Side-chain variants of a minibinder against a hydrogenase maturation protease

The target is a hydrogenase maturation protease from Thermoleophilia.

Target sequence: MSRPVMSAAAAAPVGVPPGPAVGAEPAVGAEPPLRRLLVAGVGNVLRGDDGFGPAVTELLGHLPAGVDVIETGIGGIALLQELMAGCDGLVLIDAVDRGAAPGTVFLLEPEVPEGEHVPDVHLANPDRVLTMAKTIGVLPERVRIVGCQPLEVDELGEGLSPEVQRALAVAVARVEETVDAWL

Starting binder: MSEKAEIKAQAFANFLKQYAEEASVEETRAFAGTLARRMGEVFTEEQIELVLKMLREDVADFKRKAGESPANAIGYTNLSLLLEYLEKAFQ

Predicted starting complex, target first:
């Protein structure tokens, strides 16, 4: 089952992120409580650039304690299950069509409405997972999308386009910066 | 119970129904404790009762349809396990 690429209308762009809390000094003798952060690679590795999310998660190195990395594939249920376990921040890694040149990396903050009705739970669409999570009260306040403009997602086939493949290192850096800033 | 509170409980019950159709039995068993704890944290007693009521109806529906598809058969197995755990947890 093919899933739609997250549309640009679902998310507002965030400016070029500053690096991790540069210049911040930890309090001597005190450690903040550990937070649970969730990094979720979304997409289908069998549909070209829709494999961007999983590809980024495969390249993430060791992340700090308290950061869980998951691959949700095309299903929304695994993501919602992890949100039900509780988290303080969510980074989604997903192909996002914003009409930019293929391989363009975005750092986006989604606008997530609460549902007006009982949500339809056949969750192939990340927007619906986020809406469901917010409706039932398990969506963290900090949500960020690390997106990439795809070249092709509709045809069966493994492998990322050259443009998206070249974007992986930038995407990994954006994920790491976001996680470090939120810890 | 307010309309908004009812919608939250209904949305949650619908999530559990879909979870039951897609998860393995082993995943379901491992999730049940986290699920019960989270329900206790986010829902009132009234909301929990609505969720349990909807799950009972969904289990009955899955049972009637179990022979029609693997999803209905898996749904029956998983949702029955969750319901048994949750009813015990919230008695």
């Amino acid at each position: 089952m093919s899933r739609p690429v997250m549309s640009a209308a679902a998310a507002a762009p965030v400016g070029v992120p500053p690096g991790p809390a540069v210049g911040a000094e930890p309090a001597v003798g005190a450690e903040p409580p550990l937070r649970r952060l969730l990094v979720a690679g979304v997409g289908n590795v069998l549909r070209g650039d829709d494999g961007f999310g999983p590809a980024v998660t495969e390249l993430l190195g060791h992340l700090p304690a308290g950061v869980d990395v998951i691959e949700t594939g095309i299903g929304g249920i695994a993501l919602l299950q992890e949100l039900m376990a509780g988290c303080d921040g969510l980074v989604l890694i997903d192909a996002v069509d914003r009409g930019a040149a293929p391989g363009t990396v975005f750092l986006l903050e989604p606008e997530v409405p609460e549902g007006e009705h009982v949500p339809d739970v056949h969750l192939a669409n990340p927007d619906r997972v986020l809406t469901m999570a917010k409706t039932i009260g398990v969506l963290p306040e900090r949500v960020r999308i690390v997106g990439c403009q795809p070249l092709e997602v509709d045809e069966l086939g493994e492998g990322l386009s050259p443009e998206v493949q070249r974007a992986l290192a930038v995407a990994v850096a954006r994920v790491e910066e976001t996680v470090d800033a939120w810890l | 119970m307010s309309e908004k509170a009812e919608i939250k409980a209904q949305a949650f019950a619908n999530f559990l129904k879909q979870y039951a159709e897609e998860a393995s039995v082993e995943e379901t068993r491992a999730f049940a404790g986290t699920l019960a704890r989270r329900m206790g944290e986010v829902f009132t007693e009234e909301q929990i009762e609505l969720v349990l009521k909807m799950l009972r109806e969904d289990v009955a529906d899955f049972k009637r349809k179990a022979g029609e598809s693997p999803a209905n058969a898996i749904g029956y197995t998983n949702l029955s396990l969750l319901l048994e755990y949750l009813e015990k947890a919230f008695q």

All structures and binding outcomes here are predictions about the interface, untested by experiment.

1. Asn14Tyr/Phe15Arg has far lower predicted affinity than its parent, the starting binder. In the parent's first helix, Asn14 rests against target Val118, and Phe15 covers a hydrophobic patch of target Ile77, Leu80 and Met84. The candidate cannot be placed reliably. Burying a charge in that patch is a plausible cause, although the mutations are not tested separately.

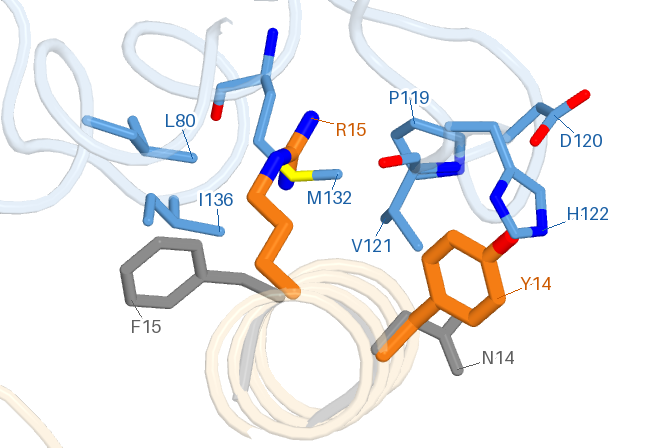
Asn14Tyr/Phe15Arg is overlaid on the parent's pose, with old side chains gray, new ones orange and target residues, including Leu80, Val121 and Met132, blue. Throughout, dashed lines are the polar contacts of just the one model drawn; the discussion ignores those that don't recur across predictions.

2. Phe15Lys/Leu35Val comes out far behind in the prediction. Binder Leu35, in the second helix, only grazes target Met84, so the lack of a dependable bound structure more likely reflects lysine at position 15, whose charge would lose its water against a nonpolar surface.

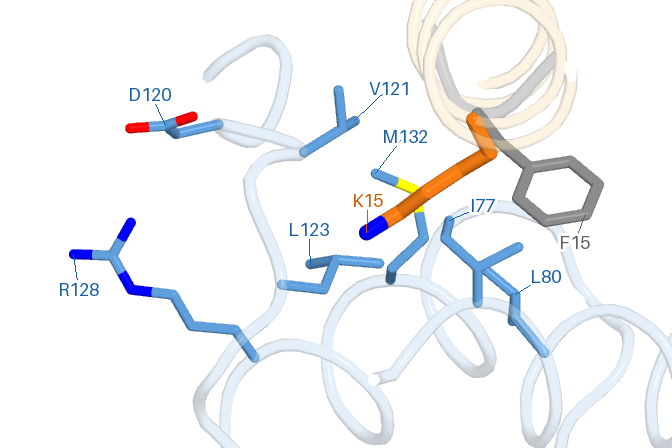
Phe15Lys is overlaid on the parent's pose near target Ile77, Leu80 and Met132.

3. Phe15Arg/Thr34Ile underperforms heavily in silico. Binder Thr34 lies against target Ala85 in the parent, but the candidate's placement is too uncertain to show what isoleucine does there. The recurring positive charge at position 15 is the stronger suspect.

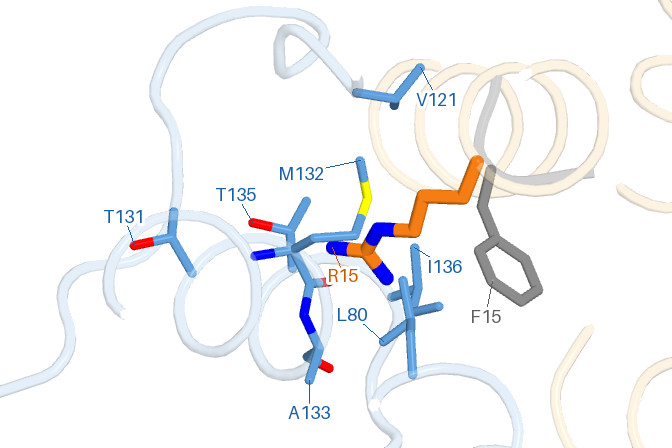
Phe15Arg is overlaid on the parent's pose near target Leu80, Met132 and Ile136.

4. Glu22Asp/Arg38Lys is about level in the prediction, and the parent stays. The binder shifts: Asp22 forms a salt bridge with target Arg128 where Glu22 met target Ile77, while Lys38 keeps arginine's contact with target Met84. Binder Phe15 trades target Met84 for Met132, and binder Lys4 loses its bridge to target Glu114. Gains and losses appear to cancel.

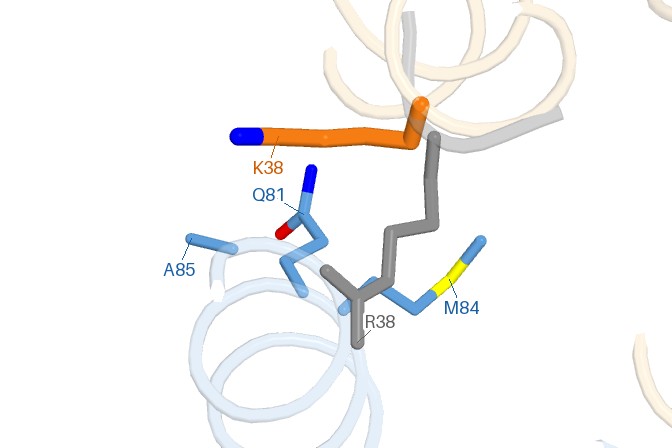
Arg38Lys is shown near target Gln81, Met84 and Ala85, with the parent overlaid on the new pose.

5. Ile7Tyr/Phe15His leaves predicted affinity about unchanged. Binder position 7 stays marginal, while in a shifted pose His15 leaves the original patch for target Leu123, Arg128 and Met132. Binder Leu16 also reaches Met132, though the Lys4 salt bridge is lost. Histidine may be tolerated because it can remain neutral.

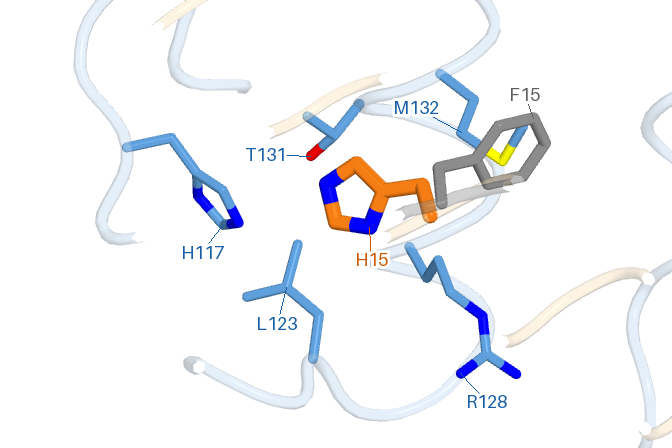
Phe15His is shown near target Leu123, Arg128 and Met132, with the parent overlaid on the new pose.

6. Ala11Asn/Phe15Tyr performs much like the parent in silico. Binder Asn11, like the alanine, only brushes the target. The pose again shifts, bringing Tyr15 against target Arg128, Thr131 and Met132 while binder Phe31 picks up target Leu80. A neutral ring with a polar group seems acceptable when the interface rearranges.

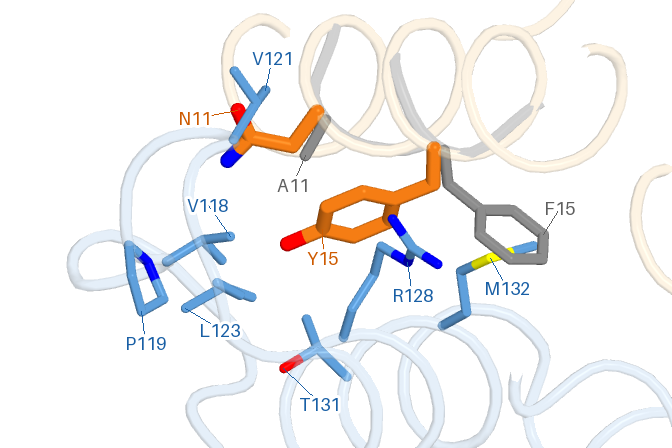
Ala11Asn/Phe15Tyr is shown near target Val118, Arg128 and Met132, with the parent overlaid on the new pose.

7. Phe15Glu/Glu22Arg is far less likely to bind, by the model. Both original side chains touch target Ile77, and no trustworthy complex emerges with their replacements. Arg22 may contribute, but the pattern suggests that position 15 rejects charge of either sign.

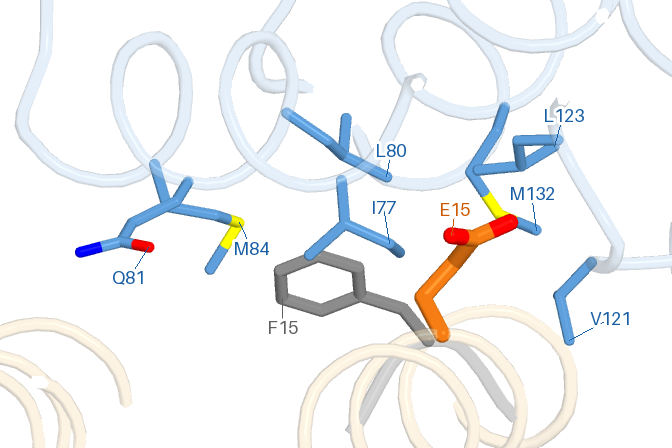
Phe15Glu is overlaid on the parent's pose near target Ile77, Leu80 and Met84.

8. Lys4Arg/Gln10Met roughly ties with the parent in the prediction. Near the start of the first helix, Arg4 preserves the salt bridge to target Glu114, so either basic residue appears to serve. Met10 makes less contact with target Val118 than glutamine does, at no evident cost.

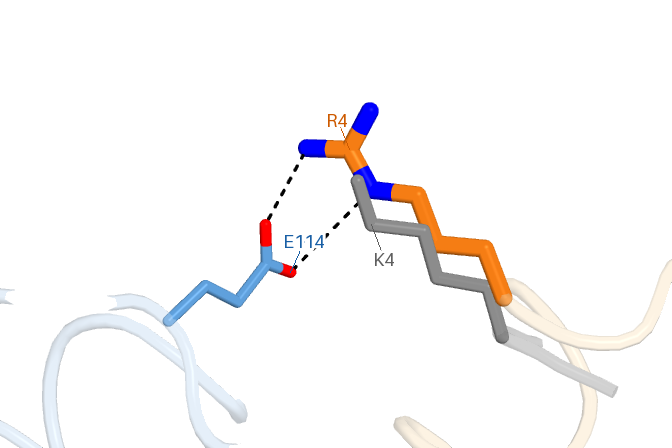
Lys4Arg is shown beside target Glu114.

9. With Lys8Asp/Gln18Met, predicted affinity is lower. The parent's Gln18 lies along target Val121 and His122 and hydrogen-bonds to their backbone, while its Lys8 skims target Thr135 and Ile136. Methionine cannot replace those bonds, and aspartate reverses a charge near the end of a target helix. Without a reliable structure for the candidate, neither mutation can be singled out.

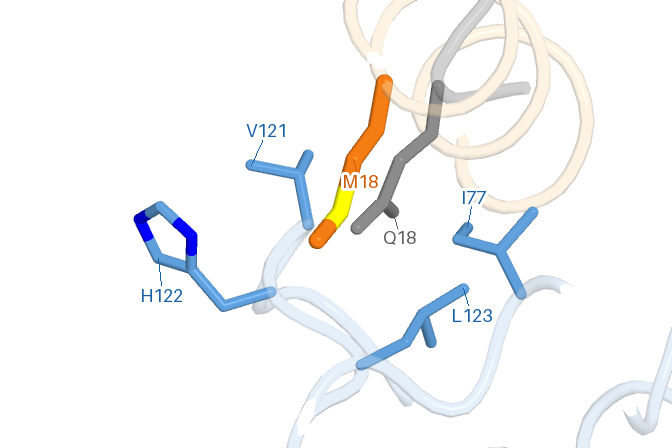
Gln18Met is shown near target Ile77, Val121 and His122.

10. Phe15Val/Leu35Ile is about as likely to bind as the parent, by the model. Val15 contacts target Met132 and Ile136 instead of the original patch, Ile35 remains peripheral, and binder Arg38 gains a hydrogen bond to the backbone of target Gly137. Position 15 evidently need not be aromatic.

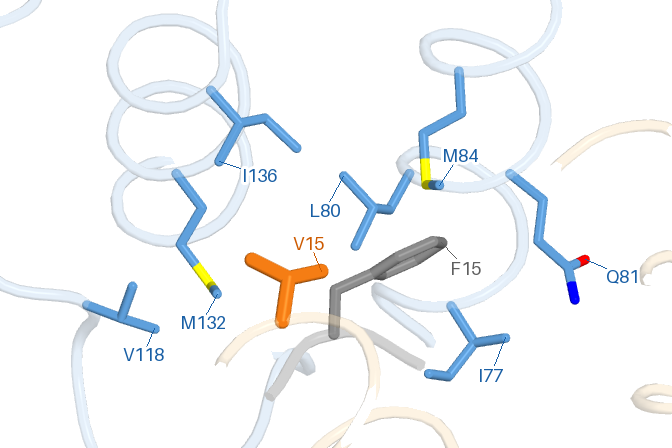
Phe15Val is shown among target Leu80, Met84, Met132 and Ile136.

11. Gln10Ser/Glu21Asp makes little difference in silico. Both shorter side chains withdraw: Ser10 scarcely reaches target Val118, and Asp21 loses a faint contact with target His122. Neither binder position seems to carry much of the interface.

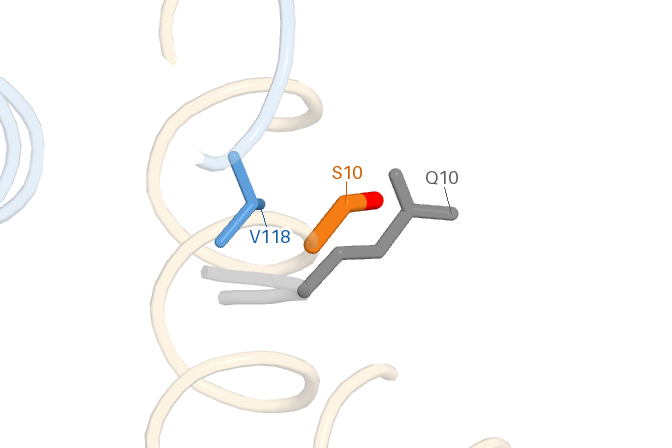
Gln10Ser is shown beside target Val118.

12. Gln10Glu/Phe12Arg falls far behind in the prediction. The parent's Phe12 sits against target Met84 and Ile136, nonpolar partners poorly suited to arginine, and the candidate has no credible placement. Arg12 is the likelier cause, though Glu10 also brings a charge to the position beside target Val118.

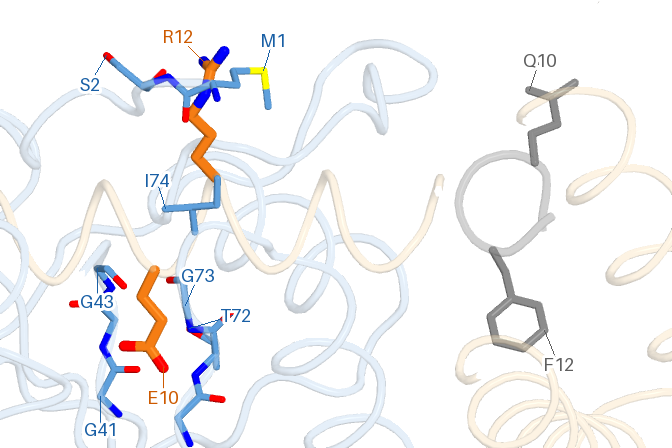
Gln10Glu/Phe12Arg is overlaid on the parent's pose, with target Val42, Glu71 and Ile74 among the residues drawn.

13. Phe15Ile/Gln18Phe holds predicted affinity about level. Ile15 keeps target Leu80 and Met84 and adds Ile136. Phe18 gives up the backbone hydrogen bonds but lies against target Ile77, Val121 and His122, suggesting that nonpolar contact can compensate. The starting binder remains the parent.

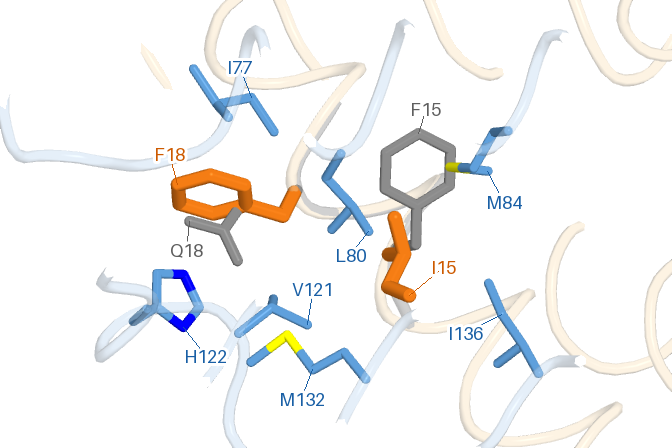
Phe15Ile/Gln18Phe is shown near target Leu80, Met84 and Val121, with the parent overlaid on the new pose.

14. Glu3Lys/Ile74Arg comes out ahead in the prediction and becomes the parent. Neither position 3, in the first helix, nor position 74, in the fourth, touches the target steadily before or after. Binder Arg38 gains a hydrogen bond to the backbone of target Met84, while binder Gln18 loses packing against target Val121. These contacts do not explain the gain.

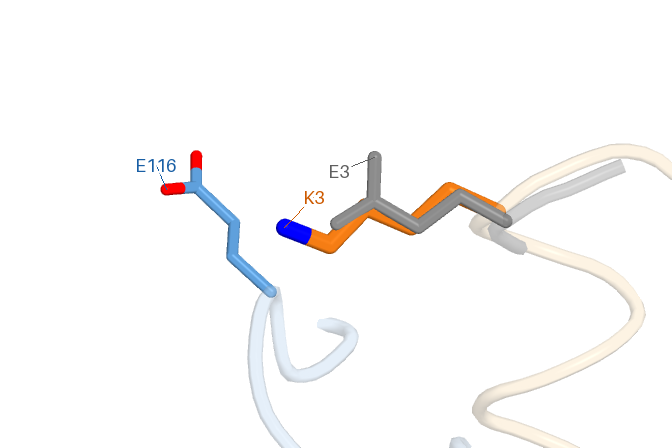
Glu3Lys is shown with target Glu116.

15. Glu6Leu/Phe12Leu outperforms the parent by a wide margin in silico and replaces it. Position 6 has no steady target contact either way, and Leu12 keeps phenylalanine's partners, target Met84 and Ile136. Around them, binder Lys8 and Phe43 now meet target Ile136, and binder Val42 meets target Gly137. The smaller Leu12 may let the surfaces close together, but Leu6 could also help, perhaps by stabilizing the helix.

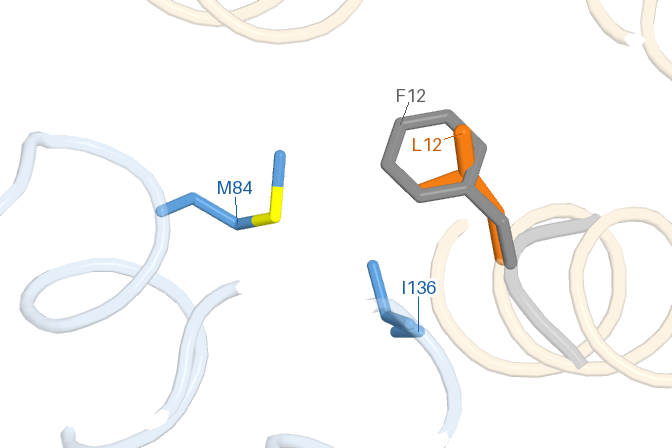
Phe12Leu is shown with target Met84 and Ile136.

16. Ile7Arg/Gln18Leu brings no clear change in predicted affinity and is not carried forward. Arg7 keeps isoleucine's contact with target Glu116, loses target His117 and hydrogen-bonds to the backbone of target Gly115. Leu18 meets target Leu123, giving up glutamine's contacts with target Ile77 and Val121, including a backbone hydrogen bond. The exchanges may offset each other.

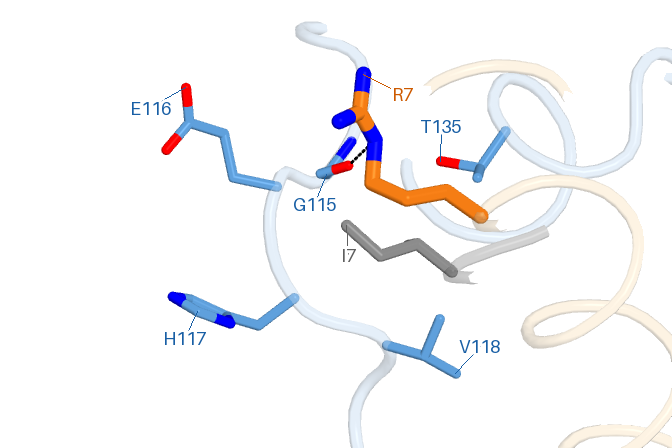
Ile7Arg is shown near target Gly115, Glu116 and His117.

The best design carries Glu3Lys/Glu6Leu/Phe12Leu/Ile74Arg, with a confidently modelled interface and far higher predicted affinity than the starting binder.

Final binder: MSKKALIKAQALANFLKQYAEEASVEETRAFAGTLARRMGEVFTEEQIELVLKMLREDVADFKRKAGESPANARGYTNLSLLLEYLEKAFQ

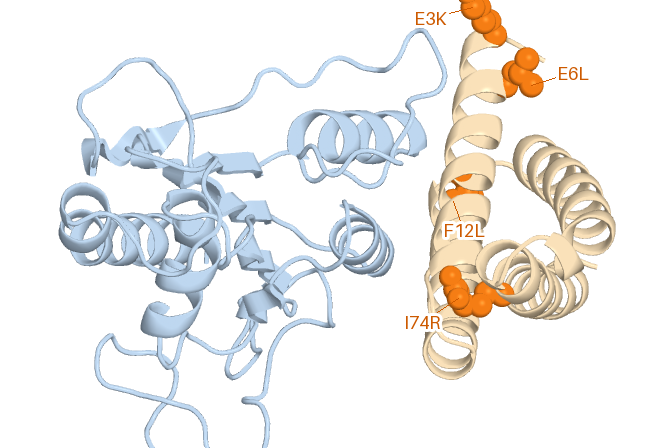
The final complex shows the target in pale blue and the binder in pale orange, with mutated side chains as orange spheres.

The predictions favor a binder helix that presents uncharged side chains at positions 12 and 15 to target Ile77, Leu80, Met84 and Ile136. Leucine occupies position 12 in the best design, although its benefit is not separated from that of Leu6. Position 15 suits phenylalanine, isoleucine or valine, and accepts histidine or tyrosine with a shifted pose.

Around this core, the favored arrangement has lysine or arginine at binder position 4 facing target Glu114, and glutamine at 18 bonding to the backbone of target Val121, though candidates with phenylalanine or leucine there keep pace. Binder Tyr19 and Phe31 meet target Gln81, binder Arg37 and Arg38 bond to the backbone of target Ala85 and Met84, and binder Lys8, Val42 and Phe43 cover target Ile136 and Gly137. Binder positions 7, 10 and 21 appear more permissive. The main thing to avoid is charge at binder position 12 or 15: every candidate carrying it falls far behind in the prediction, whatever the accompanying mutation.